Q: The target is the addiction module toxin RelE: MSYNVFVVPQFKKELKKLAKKYPSIKDDFTAFIKTIELNPKQGISLGNNCYKVRIAIQSKGKGKRGGARIITHFLVDKATVFLLSIYDKSSKNNLSKQELIELLKDIPD

The starting binder is a nanobody, numbered sequentially along its chain: QVQLVESGGALVQPGGSLRLSCAASGFTFSEGQFRWYRQAPGKEREWVAGMLLQVSVASYEDSVKGRFTISRDDARNTVYLQMNSLKPEDTAVYYCNVAYGGSYWGQGTQVTVSS

Predicted complex (target, then binder):
Amino acid sequence: MSYNVFVVPQFKKELKKLAKKYPSIKDDFTAFIKTIELNPKQGISLGNNCYKVRIAIQSKGKGKRGGARIITHFLVDKATVFLLSIYDKSSKNNLSKQELIELLKDIPD
Amino acid sequence: QVQLVESGGALVQPGGSLRLSCAASGFTFSEGQFRWYRQAPGKEREWVAGMLLQVSVASYEDSVKGRFTISRDDARNTVYLQMNSLKPEDTAVYYCNVAYGGSYWGQGTQVTVSS
């Protein structure tokens, strides 16, 4: 079963910013979409049905550890994975609980 | 109520082109995650292409990459599949699918590639 994917406004803005910096990001993100549709709970659990997923940025050449992070939320009732944030590891390594709570406010009711 | 109606299937010669349409209604079109599937006789339905409309990200199964292009027309709430350089192995019923809170299917449109 394939799950729905929904992109919140903050994620969209962050993706556009990364696309300017890394030429491969559109392809890297497309590959991620294929995987998250089938496995909505992939990555490291952050609590609150949220996950941190590591993806490689091909034009960066650092593998998954040196690539980007995507913060997701899986809402079972809607069979939907919400993409909340995407960021380069070099600009942020860990997400605080307060930051996660703020991101969850972007999910449509 | 979510509805999808495919059209544009036809009989064409190898090397020819077709454009399939998937007209959508009953939901916010730009929030849909659209997919094209196909099913040949005696085979399982297989994914062909998809588009996450919110960010206009399209993806393709390897055997159609470079030959097929998925696109959108927001004014008509329609997703297209432009199929070029058609081969006999592209013969199938093509289905449109959208993910929007649930999974919804059209009726299918027959594409036949034969001399």

A: Every structure and outcome here is a computed prediction, not a measurement.

Q: For the first round, what does the replacement R35T in the binder's CDR1 do to complex formation?

A: It is predicted to disfavour it. Arg35 hydrogen bonds to the backbone of target Tyr3, which threonine is probably too short to reach. The variant cannot be placed reliably, so the starting design remains the parent, the best so far.

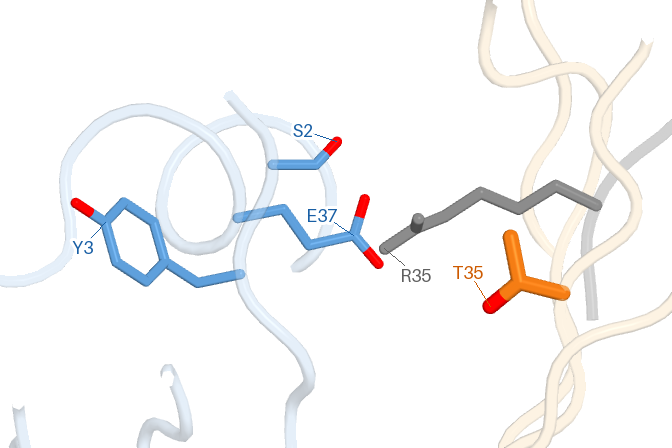
R35T beside target Ser2, Tyr3 and Glu37, with the old side chain gray, the new one orange and target residues blue. The close-ups each come from a single predicted structure, whose polar contacts are dashed; the text counts only contacts that most of the models share.

Q: Are L52F and S59I, together in CDR2, likely to hurt the interaction?

A: Yes, they are predicted to hurt it. In the parent, Leu52 rests against target Val5, while Ser59 grazes target Thr30 and Lys34. The added bulk may fit poorly, but the new arrangement is uncertain and neither replacement can be blamed alone.

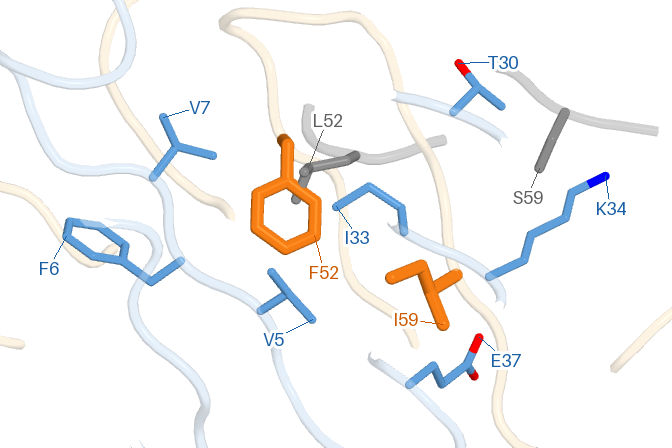
L52F and S59I with target Val5, Val7, Thr30 and Lys34 among their neighbours.

Q: Say we put S56D into CDR2 and G101L into CDR3. Gain, loss or no real change in binding?

A: A predicted gain, and this becomes the parent. Binder Ser56 has no consistent partner, whereas Asp56 hydrogen bonds through its backbone to target Lys26, whose positive charge may also suit it. Binder Gly101 only skims target Asn4 and Lys78, whereas Leu101 lies against target Phe82, plausibly burying hydrophobic surface. Either replacement, or both, could be responsible.

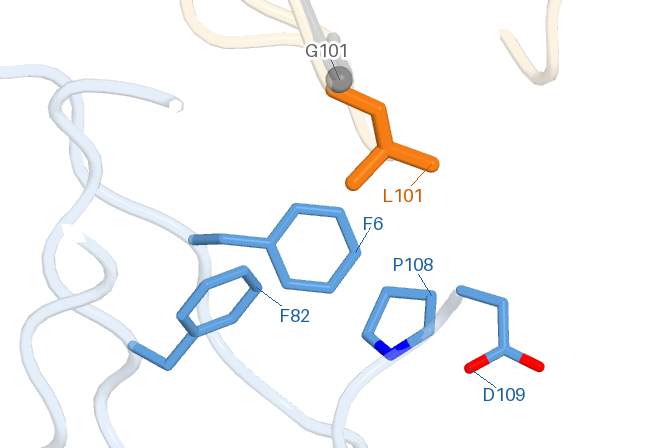
G101L near target Phe6, Phe82, Pro108 and Asp109, with the old binder laid onto the new pose.

Q: Does binding rise after V57E in CDR2?

A: No, it is predicted to fall sharply. The parent's Val57 nestles against Lys26, Phe29 and Thr30 on a target helix. The variant has no dependable placement, but burying a charge beside that aromatic ring is probably costly, even with a lysine nearby.

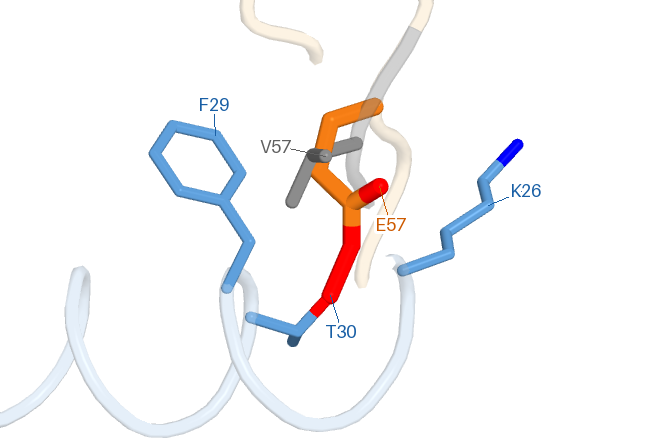
V57E beside target Lys26, Phe29 and Thr30.

Q: Predict the effect of S59G on complex formation.

A: It is strongly disfavoured in the prediction. Binder Ser59 only brushes target Lys34, and the glycine variant's position is unclear, so contacts don't explain so large a loss. Glycine's flexibility might loosen this end of CDR2.

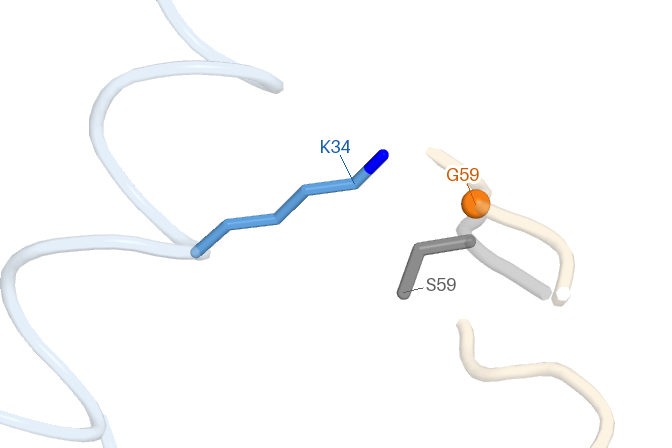
S59G beside target Lys34.

Q: Is D56Y likely to hurt the interaction?

A: Yes, it is expected to, so Asp56 stays. Tyrosine keeps the backbone hydrogen bond to target Lys26, but neighbouring binder Val55 loses its contact with target Val7. The ring may shift the loop, and removing a negative charge near the lysine could also matter.

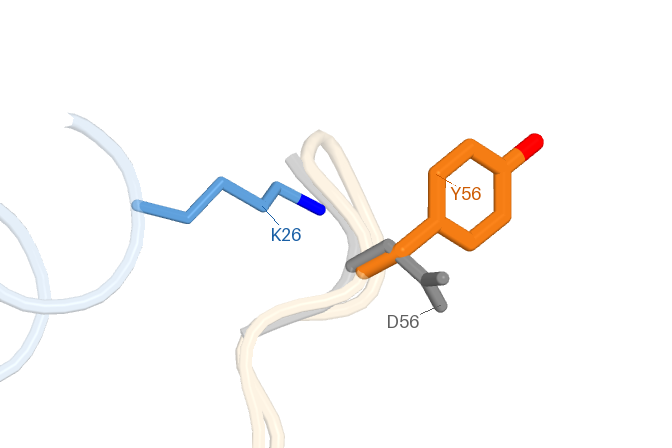
D56Y beside target Lys26.

Q: Suppose R35T goes into the current parent. Gain, loss or no real change?

A: A large predicted loss, with no trustworthy bound structure. In this parent, Arg35 hydrogen bonds to target Asn4 as well as the backbone of target Tyr3. Threonine presumably cannot bridge them as arginine's long side chain and several donors can.

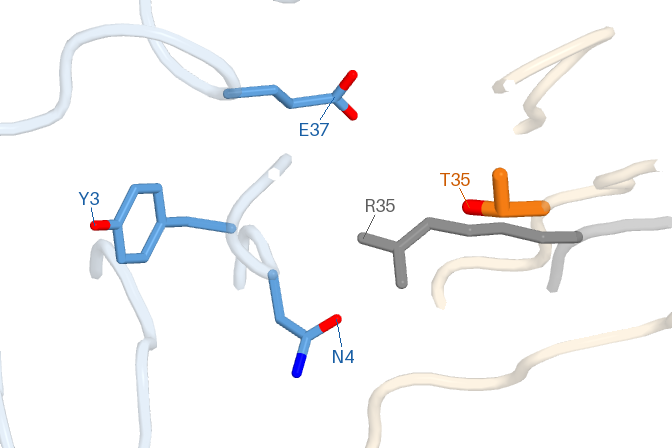
R35T beside target Tyr3, Asn4 and Glu37.

Q: Determine whether binding rises after S59T.

A: Yes, predicted binding rises, and Thr59 joins the parent. Serine's glancing contact with target Lys34 becomes real packing. Threonine keeps the hydroxyl and adds a methyl group, which probably suits the hydrocarbon stretch of the lysine side chain.

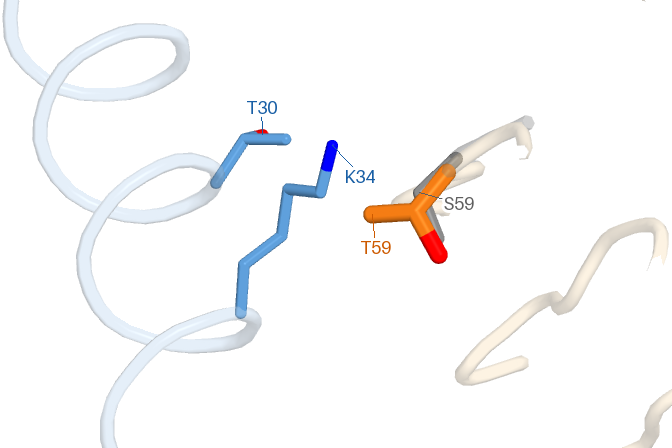
S59T beside target Thr30 and Lys34.

Q: How does complex formation respond to Q33I in CDR1 together with T59Y?

A: It is predicted to be strongly disfavoured, and the binder's placement becomes doubtful. The parent's Gln33 hydrogen bonds to target Glu37 and the backbone of target Val5, which an isoleucine side chain cannot do. Tyrosine may also be too large where binder Thr59 meets target Lys34. The two effects cannot be separated.

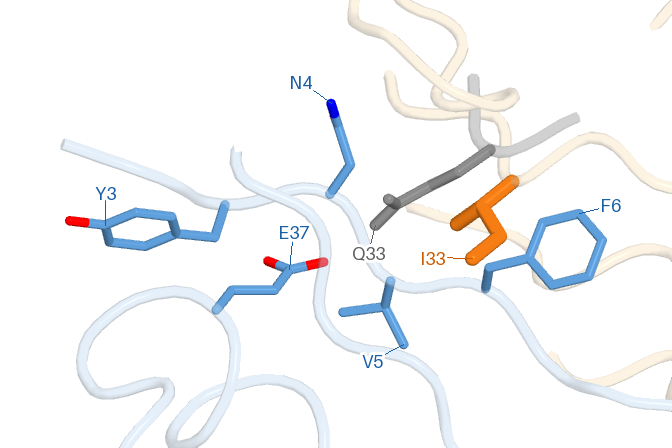
Q33I beside target Tyr3, Asn4, Val5, Phe6 and Glu37.

Q: Would Q33E, paired with Y100L in CDR3, hurt the interaction?

A: Yes, the predicted harm is large. Binder Glu33 keeps the bond to the backbone of target Val5, but puts a negative charge beside target Glu37, probably turning a hydrogen bond into repulsion. Binder Arg35 loses the salt bridge it makes with that glutamate in this parent, and binder Gln54 stops packing against target Phe6. Binder Leu100 grazes target Thr80, where Tyr100 has no lasting contact, and may contribute too.

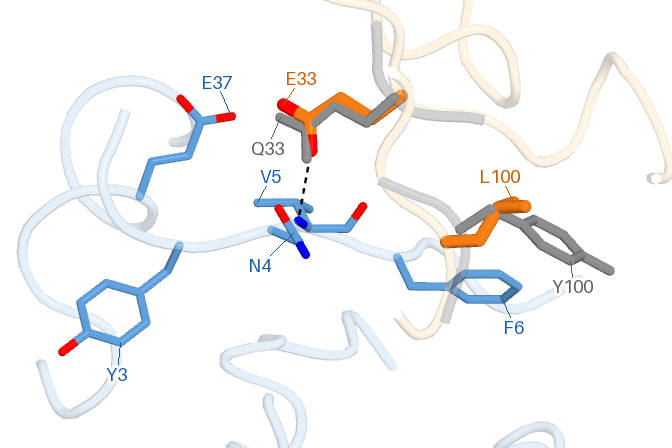
Q33E and Y100L with target Tyr3, Asn4, Val5, Phe6 and Glu37.

Q: Say this round brings Q33L and Y100M. Gain, loss or no real change?

A: A large loss is predicted, with no clear way of docking. Leucine is close to glutamine in size but lacks the amide that bonds to target Val5 and Glu37. That seems the likelier cause, since binder Tyr100 has no regular partner, though methionine's part is unknown.

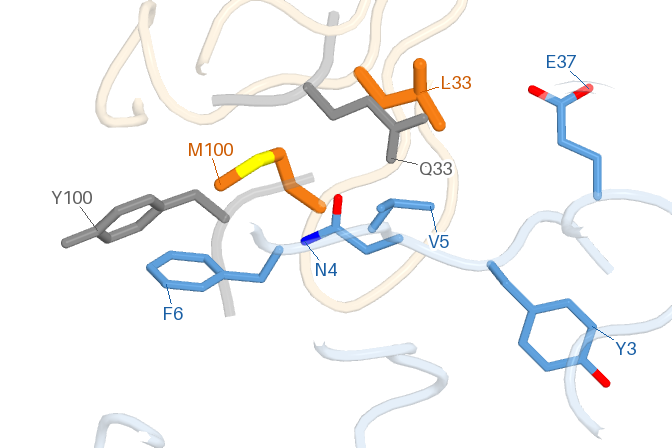
Q33L and Y100M with target Tyr3, Asn4, Val5, Phe6 and Glu37.

Q: Does binding rise with R35G?

A: No, computed binding falls steeply, and the complex is poorly defined. The parent's Arg35 ties together target Tyr3, Asn4 and Glu37 through hydrogen bonds and a salt bridge. Glycine has no side chain, so that network is presumably lost.

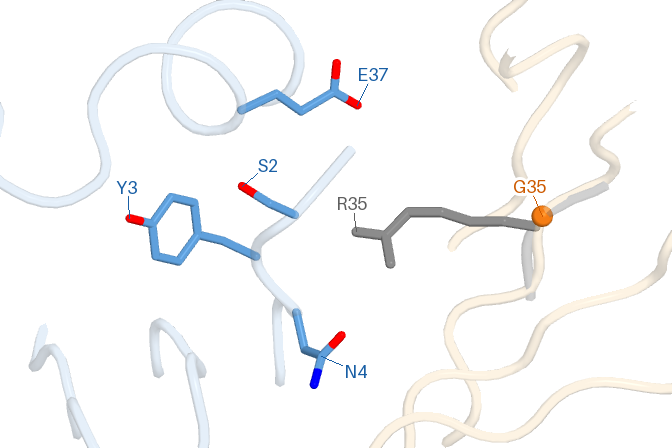
R35G beside target Ser2, Tyr3, Asn4 and Glu37.

Q: Predict the outcome of V57A for complex formation.

A: Complex formation is predicted to be disfavoured. Binder Val57 sits against target Phe29 and Thr30, while alanine only just reaches target Thr30 and Ile33. Binder Gln54 also loses its packing with target Phe6. Alanine is nonpolar but seems too small for this patch.

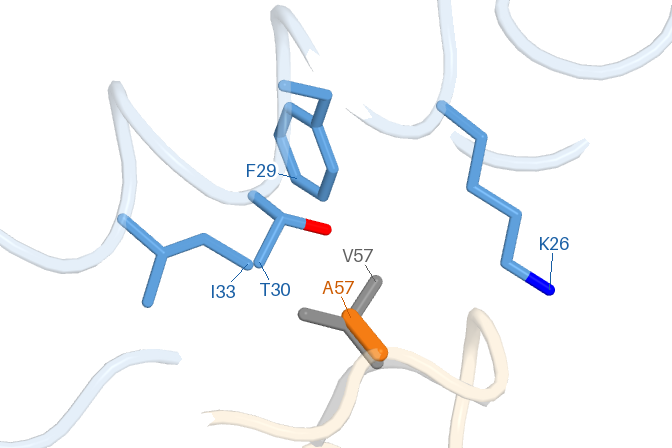
V57A beside target Lys26, Phe29, Thr30 and Ile33.

Q: Are R35E and L52P together likely to hurt the interaction?

A: Yes, severely, according to the prediction, which settles on no clear arrangement. Glutamate reverses the charge that pairs with target Glu37. Proline may distort CDR2 where binder Leu52 covers target Val5 and Val7. Either could account for the loss.

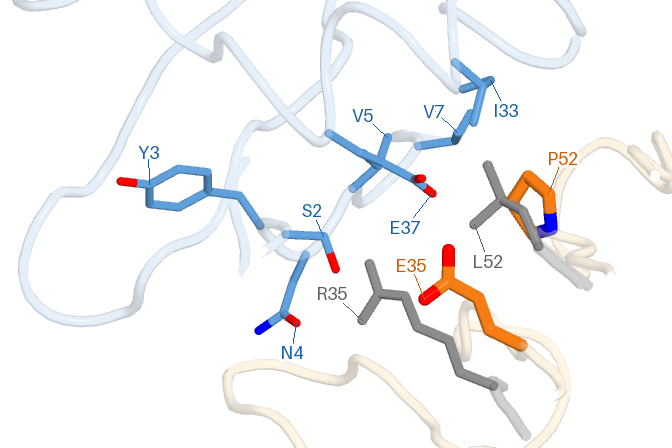
R35E and L52P with target residues including Tyr3, Val5, Val7 and Glu37.

Q: Suppose we introduce L52I and T59V. Gain, loss or no real change?

A: A large predicted loss, although both replacements are conservative. Isoleucine branches closer to the backbone than leucine and may fit target Val5 and Val7 less well. Valine keeps threonine's shape beside target Lys34 but drops the hydroxyl. Without a reliable structure, the cause stays open.

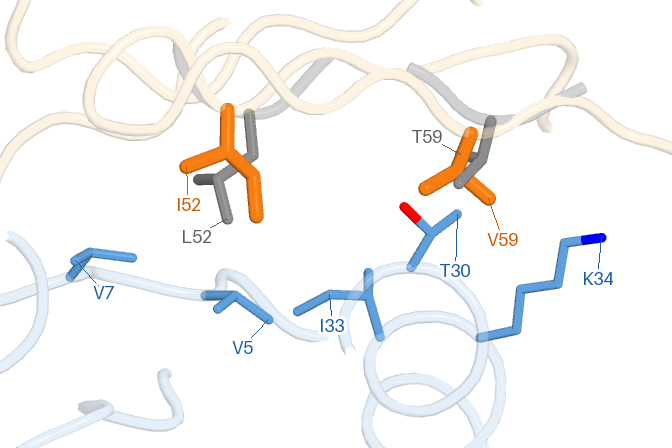
L52I and T59V with target Val5, Val7, Thr30, Ile33 and Lys34.

Q: Determine whether binding rises after L52S alone.

A: No, it is predicted to fall a long way, leaving the binding mode uncertain. Small, polar serine probably cannot cover target Val5 and Val7 as leucine does. This round shows that position 52 matters to the predictions by itself.

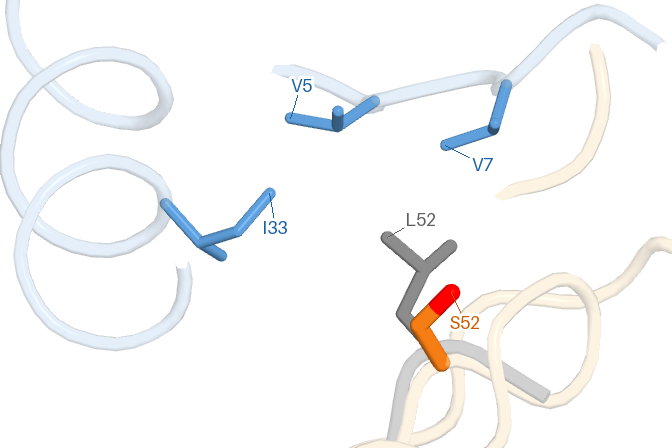
L52S beside target Val5, Val7 and Ile33.

Q: What does G102N in CDR3 do to complex formation?

A: It is predicted to favour it, and the replacement is kept. Binder Gly102 lightly touches target Asn4, while Asn102 lightly touches target Lys78. Such faint contacts don't explain the gain, though replacing glycine might steady the loop.

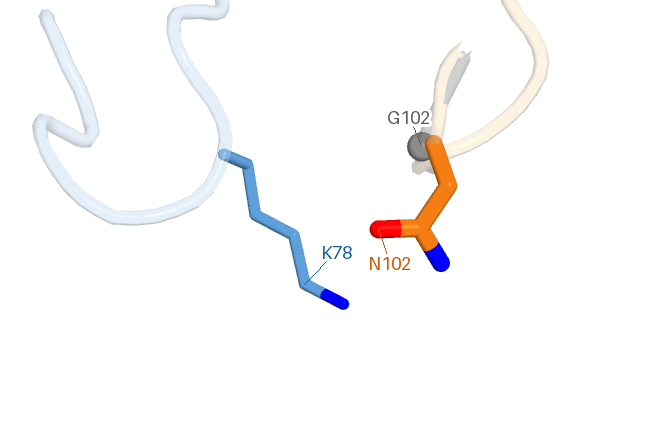
G102N beside target Lys78.

Q: Which design is best overall?

A: The one carrying S56D, S59T, G101L and G102N. It is predicted to be far better than the start, with moderate confidence in its modelled interface. Its sequence is: QVQLVESGGALVQPGGSLRLSCAASGFTFSEGQFRWYRQAPGKEREWVAGMLLQVDVATYEDSVKGRFTISRDDARNTVYLQMNSLKPEDTAVYYCNVAYLNSYWGQGTQVTVSS

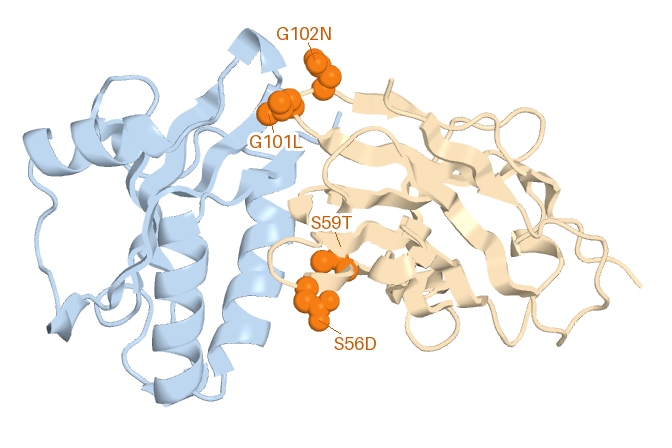
The whole final complex, with the target pale blue, the binder pale orange and side chains that differ from the start as orange spheres.

Q: What does this target want from a binder?

A: The predictions favour polar partners for the target's N-terminal segment and nearby Glu37. The binder's Gln33 supplies a neutral amide for target Val5 and Glu37, and its Arg35 a long, positive side chain for target Tyr3, Asn4 and Glu37.

They also favour medium-sized hydrophobic side chains in CDR2: Leu52 against target Val5, and Val57 against target Phe29 and Thr30. Binder Gln54 and Val55 add contacts around target Val7, though neither is varied. Around this core, the preferred binder has Thr59 against target Lys34, Asn102 in CDR3, and the jointly introduced Asp56 and Leu101, which finish beside target Lys26 and Pro108 respectively.

On the binder, the predictions argue against shortening Arg35, shrinking Leu52 or Val57, and placing glutamate at 57, tyrosine at 56 or glycine at 59. Acidic residues facing target Glu37 and hydrophobic ones at binder position 33 also look unfavourable, though that evidence comes only from paired replacements.